# A nanobody against the Limosilactobacillus ORF6C domain-containing protein

Target sequence: MIKSNEIVGKSTGHVAQKKRTRLMAEMVTSIDELDTRVTSLEDTMRINGTQEYKIHEKGKASVMKVLGGKDTPAYKKLGRKVFSAIWSEFKHYFDIPRYNELPAKRFKDGLKFVETWHTKQELLMNIEELNKGVSND

Starting nanobody, numbered sequentially along the chain: QVQLQESGGGLVQAGGSLRLSCAASGYTDIIDSMGWYRQAPGKEREFVAAITDDGSTFYADSVKGRFTISRDNAKNTVYLQMNSLKPEDTAVYYCAAHSYGGDYINYWGQGTQVTVSS

Backbone model:
Amino acid sequence: MIKSNEIVGKSTGHVAQKKRTRLMAEMVTSIDELDTRVTSLEDTMRINGTQEYKIHEKGKASVMKVLGGKDTPAYKKLGRKVFSAIWSEFKHYFDIPRYNELPAKRFKDGLKFVETWHTKQELLMNIEELNKGVSND
Amino acid sequence: QVQLQESGGGLVQAGGSLRLSCAASGYTDIIDSMGWYRQAPGKEREFVAAITDDGSTFYADSVKGRFTISRDNAKNTVYLQMNSLKPEDTAVYYCAAHSYGGDYINYWGQGTQVTVSS
Repeated sequence: MIKSNEIVGKSTGHVAQKKRTRLMAEMVTSIDELDTRVTSLEDTMRINGTQEYKIHEKGKASVMKVLGGKDTPAYKKLGRKVFSAIWSEFKHYFDIPRYNELPAKRFKDGLKFVETWHTKQELLMNIEELNKGVSND
Repeated sequence: QVQLQESGGGLVQAGGSLRLSCAASGYTDIIDSMGWYRQAPGKEREFVAAITDDGSTFYADSVKGRFTISRDNAKNTVYLQMNSLKPEDTAVYYCAAHSYGGDYINYWGQGTQVTVSS
């Protein structure tokens, strides 16, 4: 009837091992759950205000380079259309409703997109035709 | 060809407010955006806020909700209303203007000191 010290010792050691095994399993589950939550947050975080400004400025600089500056006929005639085109293409490429909805993890991709952006061939030809006389300076 | 003059800096207690002004002069028609940067001792210059020619505003996350940028086009002046100031806002605040009419050009003011005491 009396649990020997040996039985109590085995029972205590066995219980401690089972508790440790259960705690380790619970920790793994908690780590997996936390990893899932972190991944979800990373996928849904949007660019911050500094990043938004940087993308906006780079996009404007790229459009302005294509137009040839504020004093060109192309800027005056097609400026709105070209500015609309880069942001429309940006939103379409990244599948977002507004450019500031860009996932933070895609920030470098967003920068690269605006920095390397080229307008469509038809619009480019119209820009060049409108600006023909300016470049003869 | 653009000159920027800041004003409104000074010493203020934590929780207080300051309003910075930046007046642009010279060939201001070329300015496409204006904004504020700051540099604390031993740190790199960092973005604070900007306003573009179409009226869009941008803020660093550290100041969003506390700082408000605005512009008076008739005076070619930008304002930075700084509320709920913290000691970590202590820095030299620089006005900047950006032009992208041809080449991308940046213009800088001389800076104004803002010190927030605890």

All structures and binding outcomes here are computed predictions, not measurements.

## F58Y

Binder F58, in CDR2, rests against target E52, Y53 and H56. F58Y likely makes a poorer binder than the starting sequence, which remains the working design. Tyrosine keeps those contacts and adds hydrogen bonds to target H56 and Y99, so the contacts do not explain the decline.

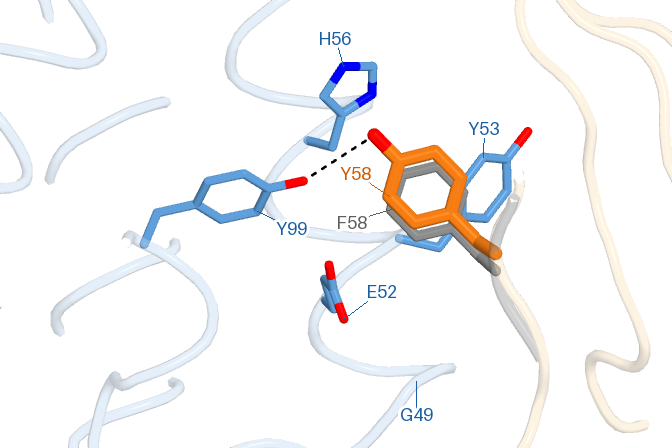
F58Y with target G49, E52, Y53, H56 and Y99, showing the old side chain in gray, the new in orange and target residues in blue. Dashes in these pictures mark polar contacts in a single prediction; the text follows the consensus of the predictions, so the two can differ.

## N106R

Binder N106, in CDR3, has no consistent contact with the target. For N106R, the predicted binding verdict is strongly unfavorable. The nanobody can no longer be placed reliably, perhaps because the long arginine fits poorly in this version of the loop.

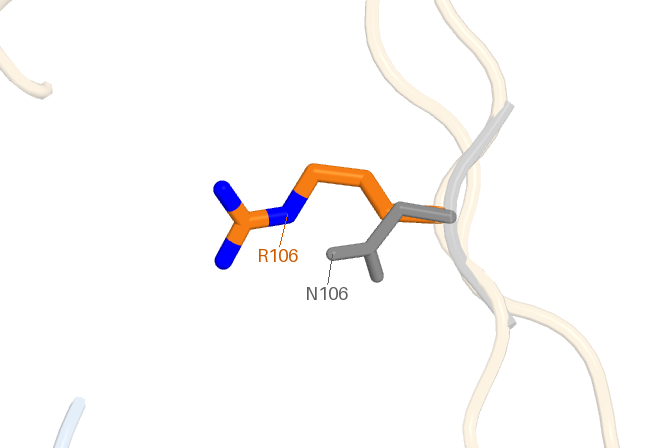
N106R overlaid on the earlier pose, with no target residue near enough to draw.

## F58K

This change puts lysine in place of the binder ring that meets target E52, Y53 and H56. Following F58K, the nanobody is predicted to bind far more weakly. No dependable binding mode emerges, suggesting that a positive charge near target E52 cannot make up for the lost aromatic surface.

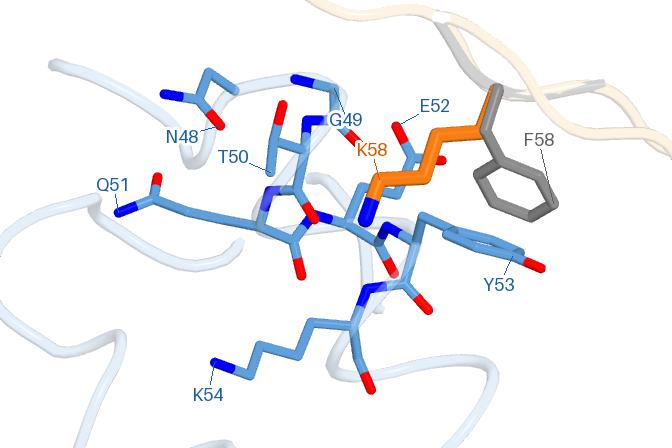
F58K overlaid on the earlier pose, with target N48 through K54.

## F58Y/Y100F

Binder F58 contacts target E52, Y53 and H56, while Y100 in CDR3 hydrogen-bonds to target E57 and lies against E57, K60 and M64. The F58Y/Y100F variant's predicted affinity sinks below that of the working design.

Binder Y58 keeps its packing and bonds to target Y99. Binder F100 touches target E57, K60 and A61 but has no hydroxyl to bond with, and framework D61 loses its hydrogen bond to the target G49 backbone. These losses may matter, though F58Y is already unfavorable alone.

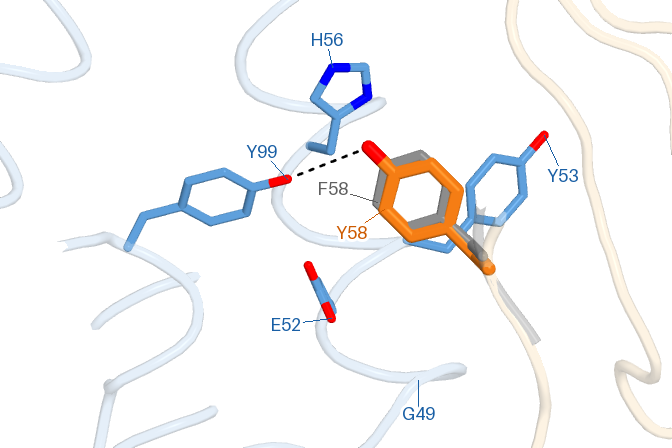
F58Y with target G49, E52, Y53, H56 and Y99.

## F58Y/Y104F

One hydroxyl is added to binder F58, beside target E52, Y53 and H56, and another is removed from CDR3 residue Y104, which hydrogen-bonds to target E57. With F58Y/Y104F, modelled association is heavily disfavored relative to the working design. The binder's placement becomes uncertain. The drop exceeds that of F58Y alone, suggesting that the bond to E57 matters in this background.

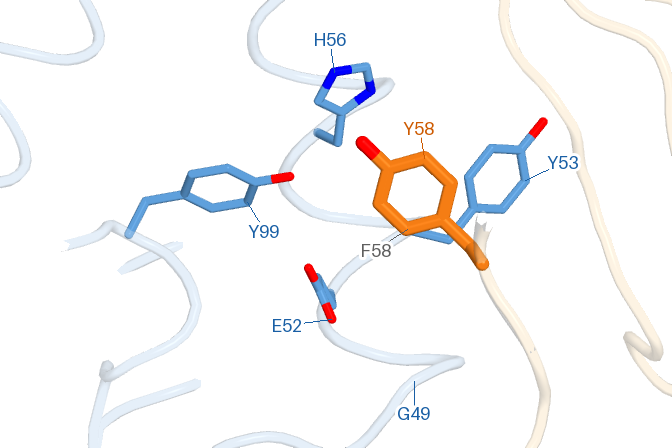
F58Y overlaid on the earlier pose, with target G49, E52, Y53, H56 and Y99.

## F58D

Aspartate replaces the binder phenylalanine lying on target E52, Y53 and H56. F58D likely gives a much poorer binder than the working design. No reliable complex is predicted, plausibly because the ring is gone and a negative charge now sits near target E52.

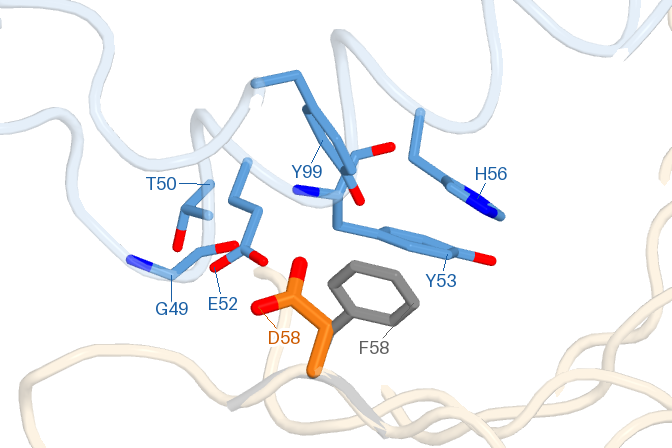
F58D overlaid on the earlier pose, with target residues including E52, Y53 and H56.

## A50T/Y104E

Binder A50, in CDR2, touches target Y53, and binder Y104 hydrogen-bonds to target E57. Looking at A50T/Y104E, the computed binding verdict is strongly unfavorable, and the bound arrangement is unresolved. Threonine may crowd Y53 and glutamate may repel E57, but the two effects cannot be separated.

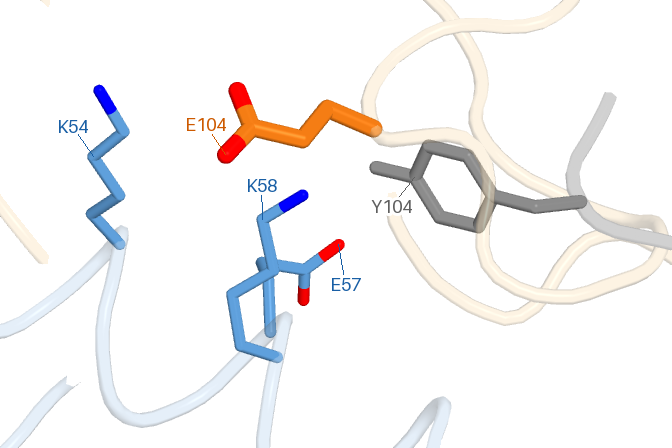
Y104E overlaid on the earlier pose, with target K54, E57 and K58.

## H98S

Binder H98, in CDR3, only grazes target Y53 and E57. Following H98S, the nanobody is predicted to bind more strongly, and the change enters the working design.

The serine hydrogen-bonds to target E57, and binder D32 gains a salt bridge to target K60. Binder D61 and Y100 stop packing against target N48 and E57, respectively. A small hydrogen-bond donor probably fits beside this carboxylate better than the bulkier histidine does.

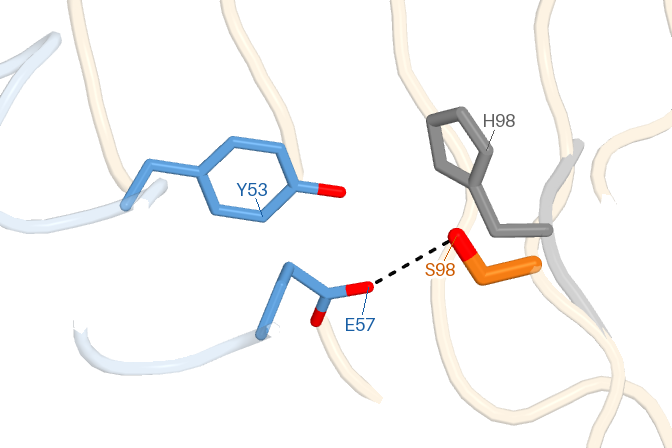
H98S with target Y53 and E57.

## I30S/F58Y

Binder I30, in CDR1, brushes target K70 and D71, while binder F58 sits on target E52, Y53 and H56. The predicted affinity of I30S/F58Y falls far below that of the working design. Its contacts are too uncertain to read. F58Y may contribute, as it is unfavorable alone, but the share due to I30S is unknown.

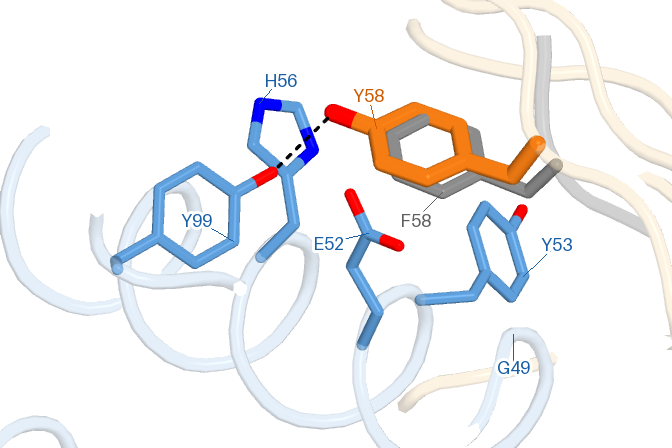
F58Y with target G49, E52, Y53, H56 and Y99.

## I30S/N106R

Binder I30 lightly touches target K70 and D71, and binder N106 has no regular target partner. With I30S/N106R, modelled association is favored over the working design, and both changes are carried forward alongside H98S.

Binder R106 forms a salt bridge with target E57, while binder S30 only skims target K70. Elsewhere in the binder, Y104 gains packing against target E57, S33 loses a hydrogen bond to it, and D61 again meets target N48. The salt bridge is a plausible source of the gain, though neither change is isolated here. N106R alone fares badly in the starting sequence, so arginine seems to depend on its surroundings, possibly on room opened by H98S.

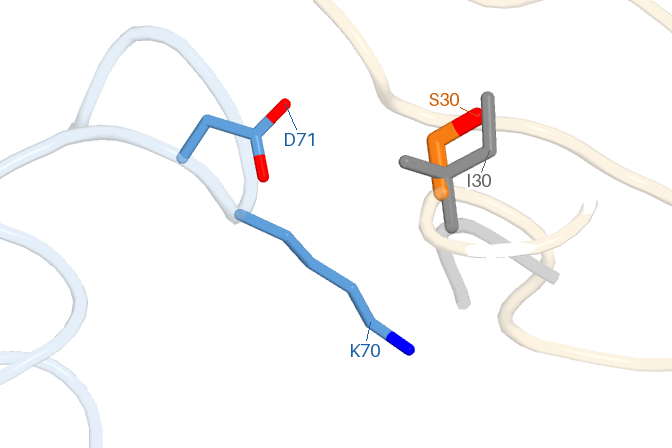
I30S with target K70 and D71.

## D32A/Y104W

Binder D32, in CDR1, lies against target K60 and forms a salt bridge with K70. Binder Y104 both touches and hydrogen-bonds to target E57. D32A/Y104W likely makes a much poorer binder than the working design, with no trustworthy placement. Alanine removes a charge pair and tryptophan trades a hydroxyl for bulk, so either could be responsible.

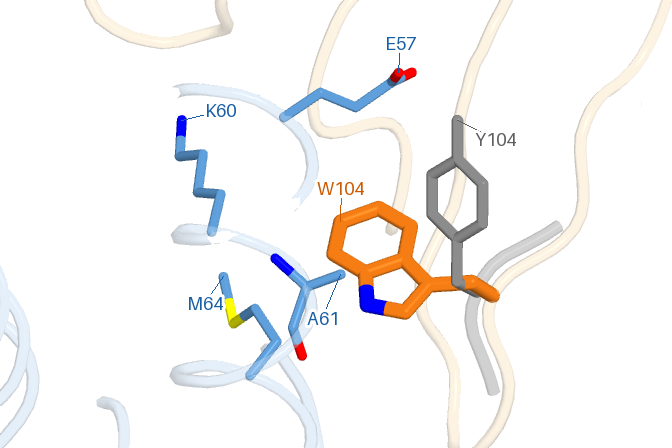
Y104W overlaid on the earlier pose, with target E57, K60, A61 and M64.

## Y100W

Binder Y100 now lies along K60, A61 and M64 on a target helix. For Y100W, the predicted binding verdict is neutral, and the working design keeps tyrosine. Tryptophan covers the same residues and its backbone hydrogen-bonds to that of target K70, while binder D32 loses its salt bridge to that lysine. The gain and loss may cancel.

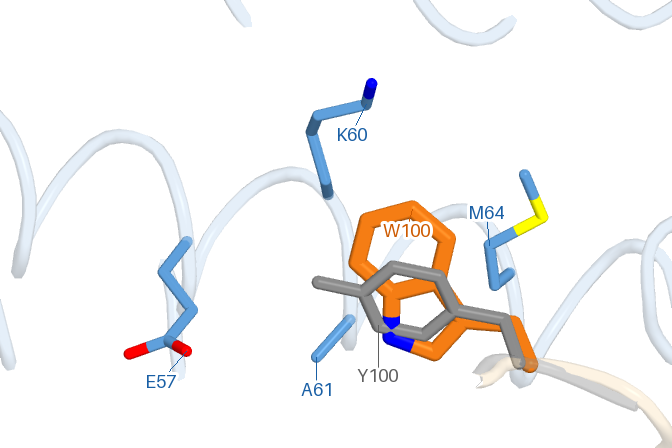
Y100W with target E57, K60, A61 and M64.

## G101D

Binder G101, in CDR3, makes no lasting contact with the target. Following G101D, the nanobody is expected to bind more strongly, and the change joins the working design.

The aspartate has no consistent target partner either. However, neighboring binder Y100 leaves target K60 and A61 for K65, G68 and G69, and binder Y104 loses its hydrogen bond to target E57. The benefit is probably indirect: replacing a flexible glycine may favor a different loop shape.

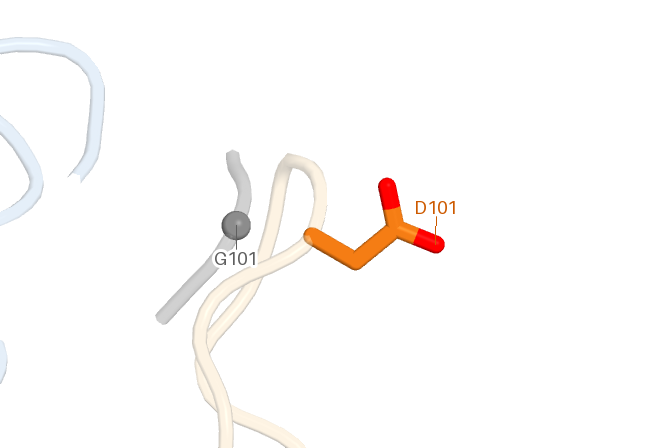
G101D, with no target residue near enough to draw.

## F58L

Leucine replaces the binder ring that contacts target E52, Y53 and H56. The F58L variant's predicted affinity sinks far below that of the working design. No clear binding mode remains, suggesting that hydrophobicity alone cannot replace a flat ring beside the target's tyrosine and histidine.

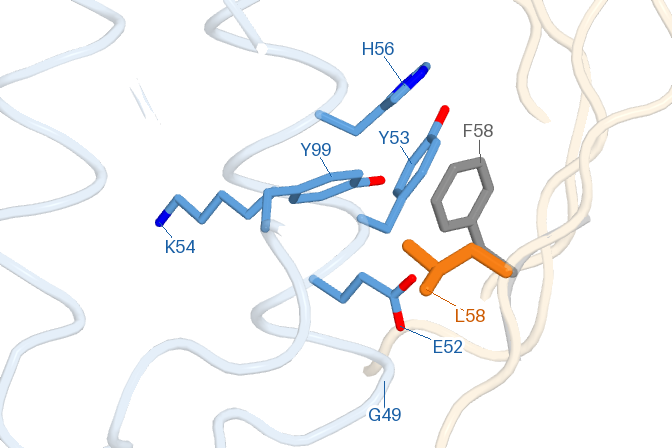
F58L overlaid on the earlier pose, with target residues including E52, Y53 and H56.

## D32N

Binder D32 rests on target K60 and forms salt bridges with both K60 and K70. For the binder carrying D32N, computed association is strongly disfavored relative to the working design. The complex becomes poorly defined. Asparagine is about the same size but neutral, which points to charge as the important feature.

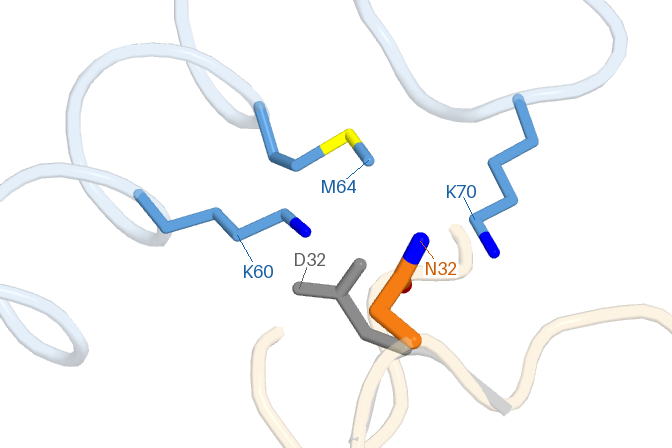
D32N overlaid on the earlier pose, with target K60, M64 and K70.

## F58T

Threonine takes the place of binder F58 against target E52, Y53 and H56. F58T likely yields a far poorer binder than the working design. The nanobody has no reliable position, presumably because a short, branched side chain cannot cover the same surface.

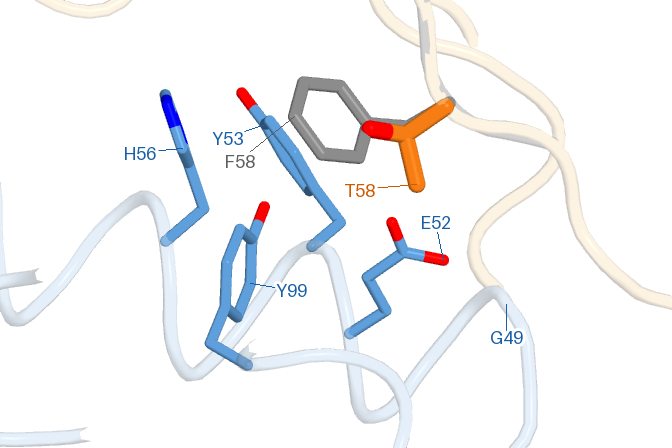
F58T overlaid on the earlier pose, with target G49, E52, Y53, H56 and Y99.

## Y104F

Binder Y104 now leans on target A61. The Y104F variant's predicted affinity stays about level with the working design, which retains tyrosine.

Phenylalanine touches target E57 and A61. Binder Y100 trades target K65 and G68 for K60 and A61, and binder D53 loses its salt bridge to target K60. Unlike in the starting sequence, the hydroxyl has no bond to E57 to lose, which may explain the tolerance.

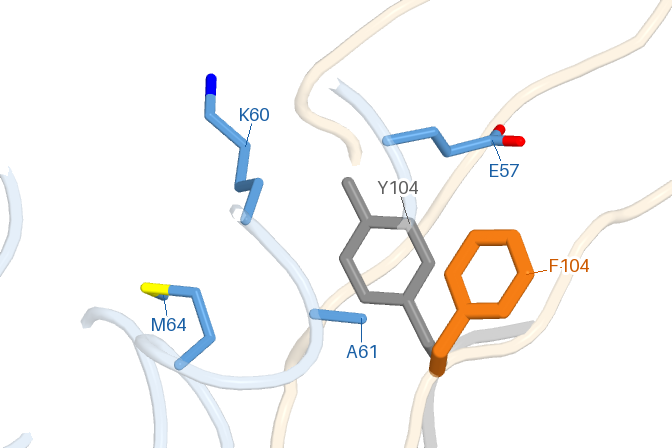
Y104F with target E57, K60, A61 and M64.

## D53W

Binder D53, in CDR2, forms salt bridges with target K60 and K70. For D53W, the predicted binding verdict is strongly unfavorable.

Tryptophan finds no stable contact, and the nanobody shifts. The backbone of binder I31 loses its hydrogen bond to target K70, and binder Y100 leaves target G68 and G69. The aspartate probably helps hold the binder in position through the two lysines.

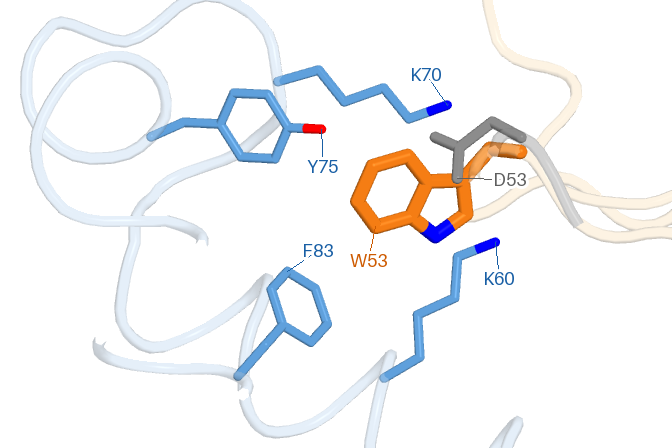
D53W with target K60, K70, Y75 and F83.

## I30S/H98S/G101D/N106R

The best design overall carries these four changes: QVQLQESGGGLVQAGGSLRLSCAASGYTDSIDSMGWYRQAPGKEREFVAAITDDGSTFYADSVKGRFTISRDNAKNTVYLQMNSLKPEDTAVYYCAASSYDGDYIRYWGQGTQVTVSS

It is predicted to bind far better than the starting nanobody, with moderate confidence in the modelled interface.

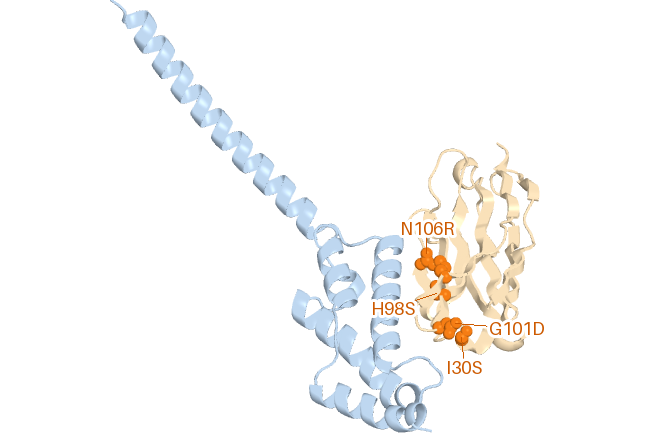
The whole complex, with the target pale blue, the binder pale orange and the side chains changed from the start as orange spheres.

The predictions favor phenylalanine at binder position 58, against target E52, Y53 and H56. Binder F47 and A50 also pack against target Y53 and binder S33 hydrogen-bonds to it, though none of these three is changed alone. Aspartates are favored at binder positions 32 and 53, facing target K60 and K70.

In CDR3, the predictions favor a small hydrogen-bond donor at 98 and, together with S30 and S98, arginine at 106, so that both positions engage target E57. Aromatic rings at binder positions 100 and 104 supply packing and tolerate some variation, while aspartate at 101 appears to help indirectly. The changes predicted to be worth avoiding are replacing binder F58, even with tyrosine or leucine, neutralizing D32, and swapping D53 for a bulky uncharged residue.